Researcher: The target is a Sigma-70 family RNA polymerase sigma factor from Bacillota: MIYSNEEIELTLNLYSIAKSHIDKLNQKKQIERLEDFNKYEKNDYLYYLHIISIVNNWVKELLPDELEIITLRNFEKMSFDLISIHVGYANHSSIIRKYRKIIDKVRKMNDE

The starting antibody Fv is: VH: EVQLVESGGGLVQPGGSLRLSCAASGFIINPESMNWVRQAPGKGLEWVGEIRYKPKTDTTHYAESVKGRFTISRDDSKNSLYLQMNSLKTEDTAVYYCAREIFFILAKNSILLNFDPWGQGTTVTVSS VL: DIVMTQTPLSLSVTPGQPASISCKSSQSLLYSNGNTYLNWVLQKPGQSPQRLIYEVSNRASGVPDRFSGSGSGTDFTLKISRVEAEDVGVYYCMQTDTYLTFGQGTKLEIK

Computed backbone of the complex, before any changes:
Amino acid sequence: MIYSNEEIELTLNLYSIAKSHIDKLNQKKQIERLEDFNKYEKNDYLYYLHIISIVNNWVKELLPDELEIITLRNFEKMSFDLISIHVGYANHSSIIRKYRKIIDKVRKMNDE
Amino acid sequence: EVQLVESGGGLVQPGGSLRLSCAASGFIINPESMNWVRQAPGKGLEWVGEIRYKPKTDTTHYAESVKGRFTISRDDSKNSLYLQMNSLKTEDTAVYYCAREIFFILAKNSILLNFDPWGQGTTVTVSS
Amino acid sequence: DIVMTQTPLSLSVTPGQPASISCKSSQSLLYSNGNTYLNWVLQKPGQSPQRLIYEVSNRASGVPDRFSGSGSGTDFTLKISRVEAEDVGVYYCMQTDTYLTFGQGTKLEIK
């Protein structure tokens, strides 16, 4: 419920991983029920669903330019130097400041 | 293949109760947003309510016409969605559909919200 | 709640002719993220609804290019450039900006 900026970033970094794991588990078992999983698969599945749900709710509120930065940085694991080139910022210090504002915006979504 | 199948419809008297089920296959309904939509005979589509996954508990919202009488719930162990309908009125007579809201990130900077699939519907008749 | 108003409510079209359906919302459907959550669905006779157009103008998979959507803010239009027999049914606009509401539906028939 209450998140630090570091926890927000960690959760965002897990999104693409979580989606990949959910897709793999669904394909492997043709899942209709969670009870079809063993204990470890069930715990992993619920954890990844949790990550996906949280991130979906956060990114729905982002403007297109904000979502692009999050996608490139957290989902695609791109360096800030490369992101600044992609989105046309003058230098990576400017992209880092924008990124930190986005993370703070996401953190504030979890306040109340 | 992705499917939704509604069941539990039937004939019930005014003031009665009924529970509808919506079974999902080919996907897990958690963390998806799920909706109930109804269609009275010869009428248009009317939204009934939604359930969204939240980390600790689900969040539900209802149309004003059913608020306080209908309850949406989810059973993850059966990959199923439920609509508990209480204090039924003749105006609740309809075909009831469940529908999945899909969320995708498109082209790195755009979000898709769409409804697919829809179920085939189950008929509820409220009359004396 | 957002009210969706469709016109016309009934439409009778000769095959091969164009058709146009208007949808107006009681408030802007522009969401804070810059997207406009206006959709069109088709319910063919005896069937459940199926998606047609999402986010104003994007055709769903398998929808022929004779269907097009346009509009912004509160005013939206669905056009069929050349109506075919399989296009009969009831067309609904629906908004997903704040919960979900439908227009009254427009019944399309062949003359």
């Amino acid at each position: 419920m209450i998140y630090s900026n570091e926890e927000i970033e960690l959760t965002l970094n897990l999104y693409s991983i979580a989606k990949s794991h959910i897709d793999k588990l669904n394909q492997k078992k043709q899942i209709e029920r969670l009870e079809d999983f063993n204990k470890y698969e069930k715990n992993d599945y619920l954890y990844y669903l949790h990550i996906i749900s949280i991130v979906n709710n956060w990114v729905k509120e982002l403007l297109p330019d904000e979502l692009e930065i999050i996608t490139l940085r957290n989902f695609e694991k791109m360096s800030f130097d490369l992101i600044s080139i992609h989105v046309g910022y003058a230098n990576h210090s400017s992209i880092i400041r924008k990124y930190r504002k986005i993370i703070d915006k996401v953190r504030k979504m979890n306040d109340e | 293949e992705v499917q939704l199948v509604e069941s539990g419809g039937g004939l019930v008297q005014p003031g009665g109760s009924l529970r509808l089920s919506c079974a999902a296959s080919g996907f897990i309904i958690n963390p998806e947003s799920m909706n109930w939509v109804r269609q009275a005979p010869g009428k248009g589509l009317e939204w009934v309510g939604e359930i969204r996954y939240k980390p600790k508990t689900d969040t539900t919202h209802y149309a004003e016409s059913v608020k306080g009488r209908f309850t949406i719930s989810r059973d993850d162990s059966k990959n199923s969605l439920y609509l508990q309908m209480n204090s039924l009125k003749t105006e609740d007579t309809a075909v009831y559909y469940c529908a999945r809201e899909i969320f995708f990130i498109l082209a790195k900077n755009s979000i898709l919200l769409n409804f697919d699939p829809w179920g085939q519907g189950t008929t509820v008749t409220v009359s004396s | 709640d957002i009210v969706m108003t469709q016109t016309p409510l009934s439409l009778s079209v000769t095959p091969g002719q164009p058709a146009s359906i208007s949808c107006k919302s009681s408030q802007s459907l522009l969401y804070s993220n810059g997207n406009t959550y206006l959709n069109w669905v088709l319910q063919k006779p005896g069937q459940s609804p199926q998606r047609l157009i999402y986010e104003v103008s994007n055709r769903a998979s398998g929808v022929p290019d004779r269907f097009s959507g346009s509009g912004s803010g509160t005013d939206f239009t669905l056009k069929i450039s050349r109506v075919e027999a399989e296009d009969v049914g009831v067309y609904y606009c629906m908004q997903t900006d704040t919960y979900l509401t439908f227009g009254q539906g427009t019944k399309l028939e062949i003359k």

Modeller: Every structure and outcome here is computed, and none is measured.

Researcher: Numbering sequentially along each chain, the first change is VL N33Y. The asparagine hydrogen-bonds to the backbone of target K60. What happens?

Modeller: Predicted binding is reduced, so the start remains the reference. The mutant cannot be placed reliably, which leaves loss of that bond as only a possible cause.

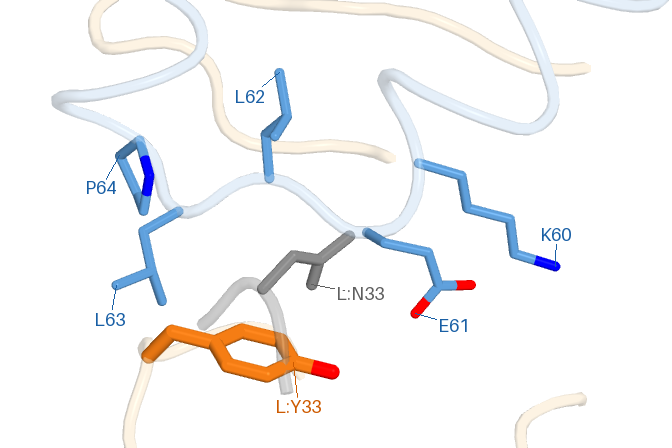
VL N33Y overlaid on the reference pose near target K60 to P64, with the old side chain gray, the new one orange and target residues blue. Here and below, any dashes link polar atoms that lie close in one sampled model; a bond that most other predictions lack is treated as absent in the text.

Researcher: What about VH I111L with VL Y31T? The isoleucine touches target K60 and L67; the tyrosine touches target K60 and hydrogen-bonds to E61.

Modeller: A predicted loss, with no dependable pose to show which change is responsible.

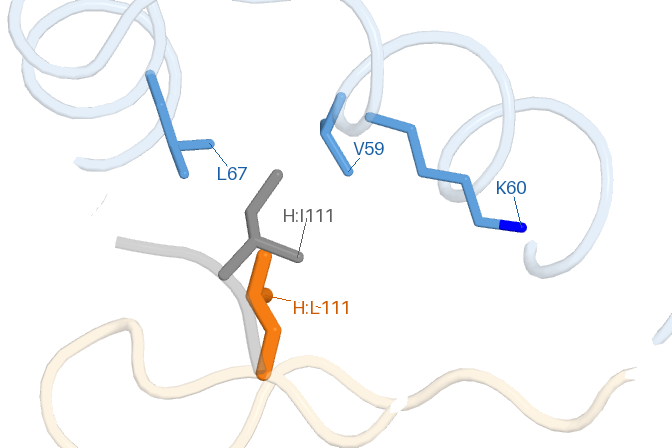
VH I111L beside target V59, K60 and L67.

Researcher: VH L113 only grazes target K60. How does VH L113D fare?

Modeller: Predicted binding is weaker. Aspartate might seem suited to a nearby lysine, but the structure is too uncertain to explain the result.

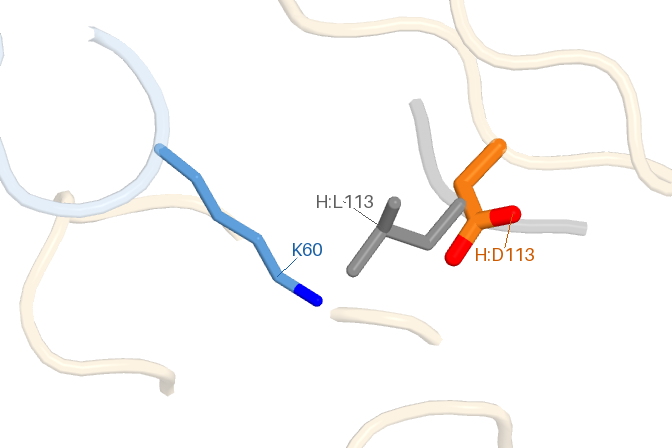
VH L113D near target K60.

Researcher: And VH F104E, where the phenylalanine has no consistent target contact?

Modeller: Predicted binding is improved, and this mutant becomes the reference. Glutamate finds no lasting partner on the target either, so contacts do not explain it.

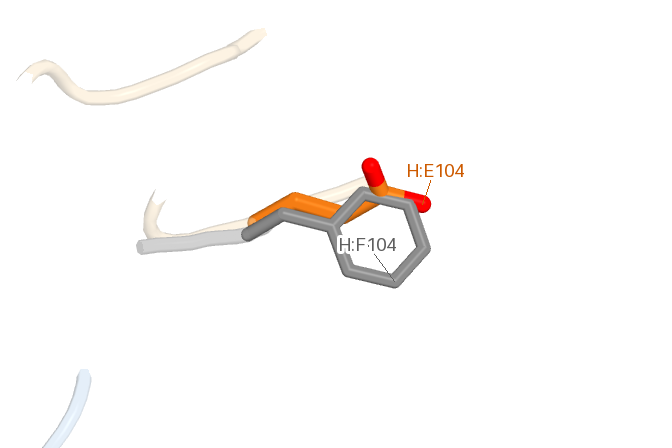
VH F104E, with no target residue close enough to draw.

Researcher: VH P55 rests against target I54. What does VH P55V do?

Modeller: It leaves predicted binding essentially unchanged, so proline stays. Valine meets target M1, Y3 and N110, while VH Y53 takes over target I54, perhaps compensating.

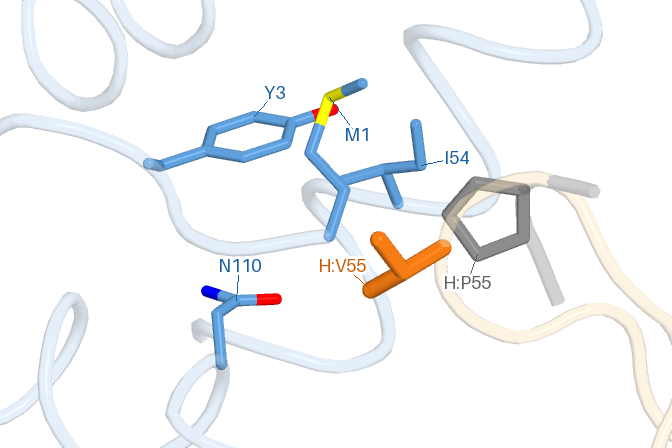
VH P55V with target M1, Y3, I54 and N110.

Researcher: How about VH I28W with VH F103S? The isoleucine contacts target L34, Y45 and L49, and the phenylalanine target N56, V59 and K60.

Modeller: The pair weakens predicted binding. In a shifted pose, tryptophan lies against target L34, F37, K42, Y45 and L46, while serine makes only a backbone hydrogen bond with target N56. Losing the phenyl ring's packing may be the cost, though neither change is isolated.

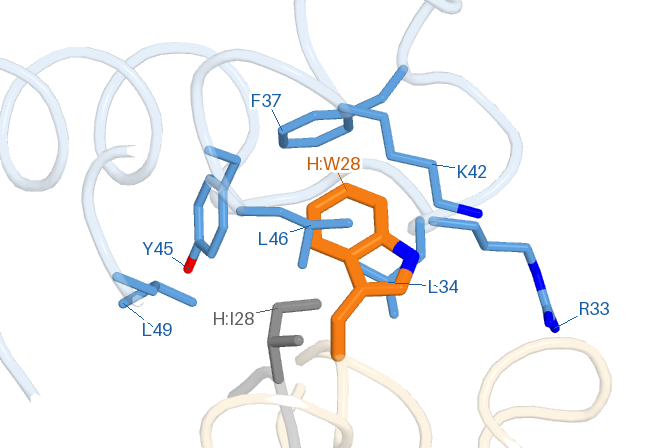
VH I28W among target L34, F37, K42, Y45, L46 and L49.

Researcher: Next are VH P31Y and VL N33W. The proline touches target L49 and S53; the asparagine touches target K60 and bonds to its backbone. What follows?

Modeller: A predicted gain, and both enter the reference. Tyrosine covers target L49 and H50, with a backbone hydrogen bond to S53, and tryptophan sits against target P64 and E68. The pose moves: VL Y31 leaves target K60 and E61, VH S33 hydrogen-bonds to target K60, and salt bridges join VH E101 to target K60 and VH R52 to target E61. Both the broad rings and these polar pairings may contribute.

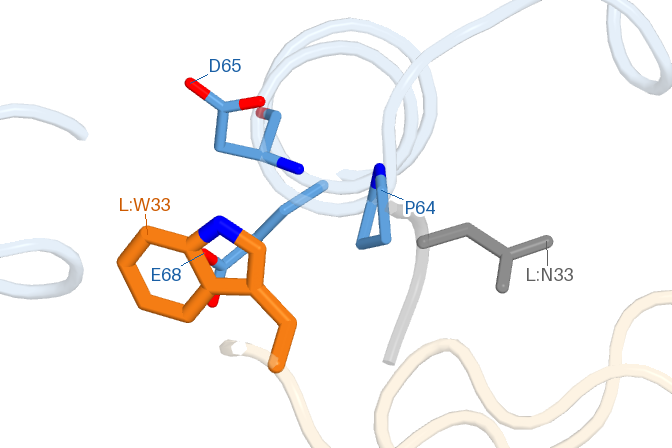
VL N33W near target P64, D65 and E68, with the old binder overlaid on the new pose.

Researcher: What of VH F103E with VL Y31I? The phenylalanine still meets target N56, V59 and K60, and this tyrosine now touches target P64.

Modeller: Predicted binding is greatly reduced, and no reliable pose emerges. Burying a charge beside target V59 could be costly, but the VL change may matter too.

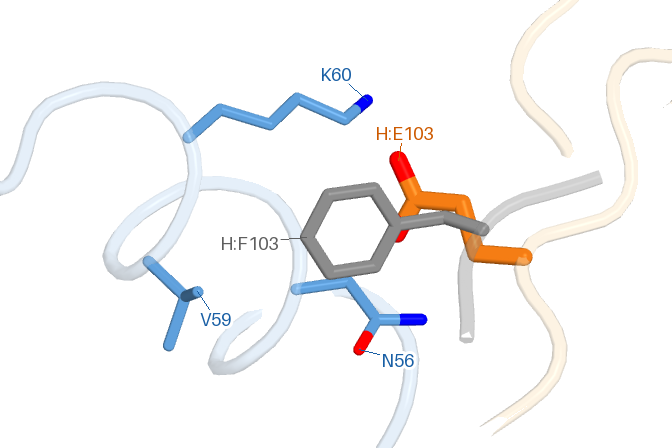
VH F103E overlaid on the reference pose beside target N56, V59 and K60.

Researcher: And VH Y31L with VH F103L, replacing the rings at target L49 and H50 and at target N56, V59 and K60?

Modeller: The predicted loss is large. VH L31 touches target L46 and L49 and keeps the backbone bond, but misses target H50; VH L103 loses target V59. Despite added contacts elsewhere, leucine seems a poor substitute for a flat ring at one or both sites.

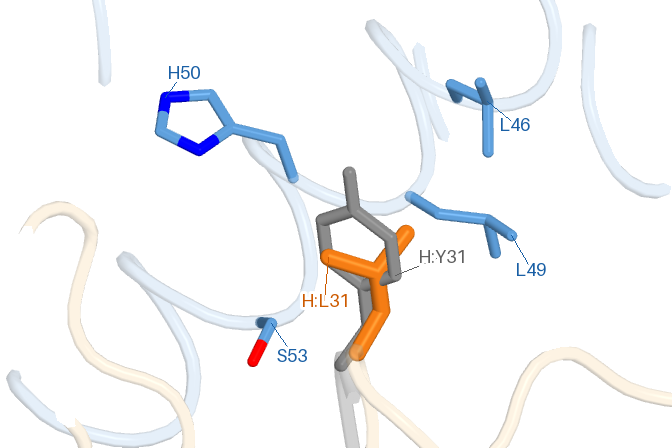
VH Y31L with target L46, L49, H50 and S53.

Researcher: Suppose VH F103L comes with VH Y53P? That tyrosine lies against target H50 and S53, hydrogen-bonds to H50 and has a backbone bond with target N57.

Modeller: Predicted binding is reduced. Leucine keeps the phenylalanine's partners here, while proline retains only the backbone bond, and VH Y31 loses its bond to target S53. That suggests a cost from proline, without proving it.

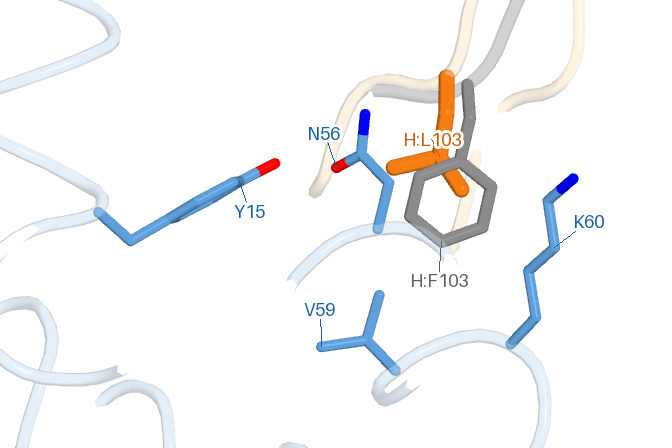
VH F103L with target Y15, N56, V59 and K60.

Researcher: VH K54 brushes target M109 and E112, and VL Y31 touches target P64. What do VH K54N and VL Y31N give?

Modeller: About the same predicted binding, so the reference stands. Neither asparagine holds a target contact, and the VH S33 hydrogen bond and VH R52 salt bridge disappear. New packing, VH Y53 on target I54 and VL W33 on target L62, may offset this.

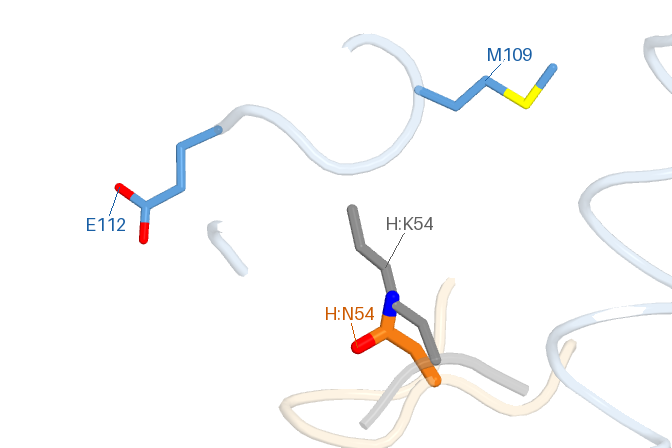
VH K54N near target M109 and E112.

Researcher: What about VH Y31L with VH Y53T, where both tyrosines contact target H50 and S53?

Modeller: Predicted binding is much weaker. There is no trustworthy pose, but removing both rings plausibly strips packing from this helix.

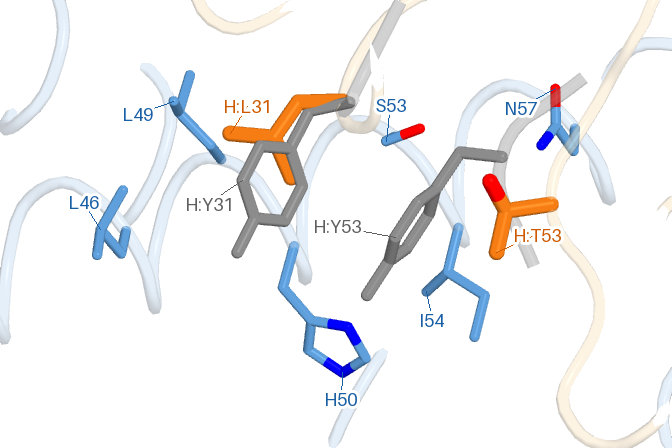
VH Y31L and VH Y53T overlaid on the reference pose near target L49, H50, S53 and N57.

Researcher: VH S33 hydrogen-bonds to target K60, and VH I111 touches target L67. How do VH S33T and VH I111R fare?

Modeller: Together they improve predicted binding and join the reference. Threonine keeps the bond, while arginine lies along target K60 and hydrogen-bonds to its backbone. VH I105 picks up target L67, and VH N109 target P64. Arginine's reach and hydrogen-bond donors may help, though its share cannot be separated.

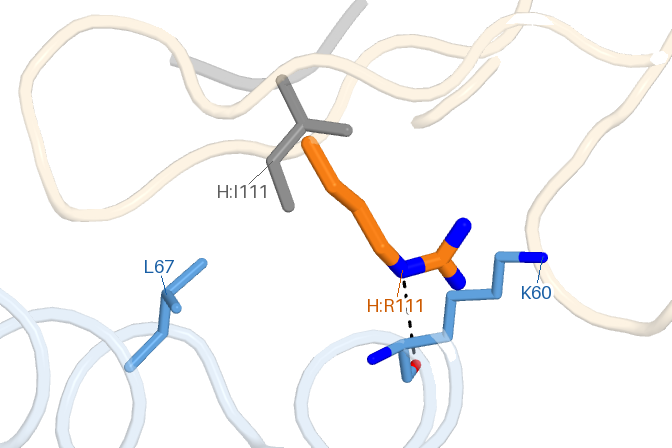
VH I111R beside target K60 and L67.

Researcher: And VL Y31H with VL W33N? The tyrosine now touches target L63 and P64; the tryptophan covers target P64 and D65, hydrogen-bonding to the latter.

Modeller: They bring a predicted loss. Histidine only skims target E61, and asparagine bonds to the target K60 backbone again. Some VH contacts form, but the VH T33 bond and VH R52 salt bridge break. Uncovering target P64 probably contributes.

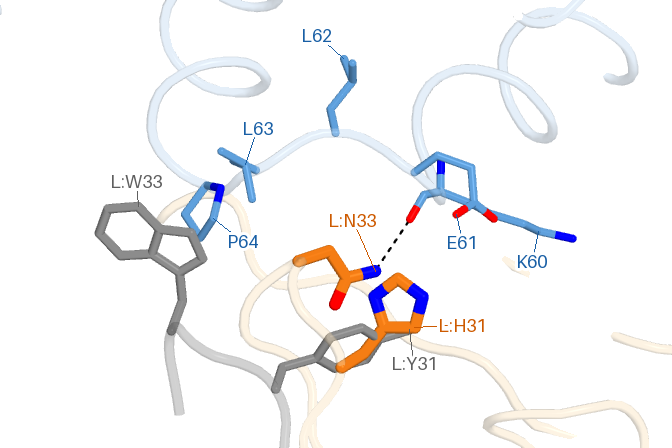
VL Y31H and VL W33N near target K60 to P64, with the old binder overlaid on the new pose.

Researcher: Which design ranks highest overall?

Modeller: The one carrying VH P31Y, S33T, F104E and I111R with VL N33W. Its predicted binding is much stronger than the start's, with moderate confidence in the interface: VH: EVQLVESGGGLVQPGGSLRLSCAASGFIINYETMNWVRQAPGKGLEWVGEIRYKPKTDTTHYAESVKGRFTISRDDSKNSLYLQMNSLKTEDTAVYYCAREIFEILAKNSRLLNFDPWGQGTTVTVSS VL: DIVMTQTPLSLSVTPGQPASISCKSSQSLLYSWGNTYLNWVLQKPGQSPQRLIYEVSNRASGVPDRFSGSGSGTDFTLKISRVEAEDVGVYYCMQTDTYLTFGQGTKLEIK

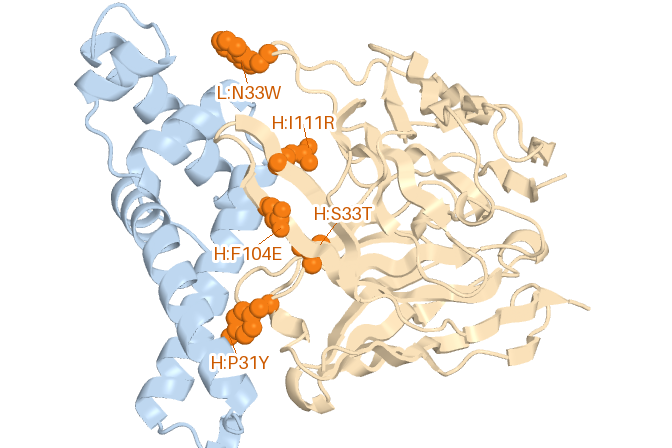
The final complex, with the target pale blue, the binder pale orange and side chains differing from the start as orange spheres.

Researcher: What does this target want from a binder?

Modeller: The predictions favor aromatic rings on three patches: VH Y31 and Y53 around target H50 and S53, VH F103 at target N56, V59 and K60, and VL W33 at target P64 and D65. They also favor polar partners for target K60, supplied by VH T33, E101 and R111. These preferences rest on paired changes and modelled contacts. Glutamate is preferred to phenylalanine at VH 104, without evident contact, while VH 54, VH 55 and VL 31 appear to allow some variation. The predictions argue against removing the rings from those patches, against aspartate at VH 113 and, at least in the starting design, against tyrosine at VL 33.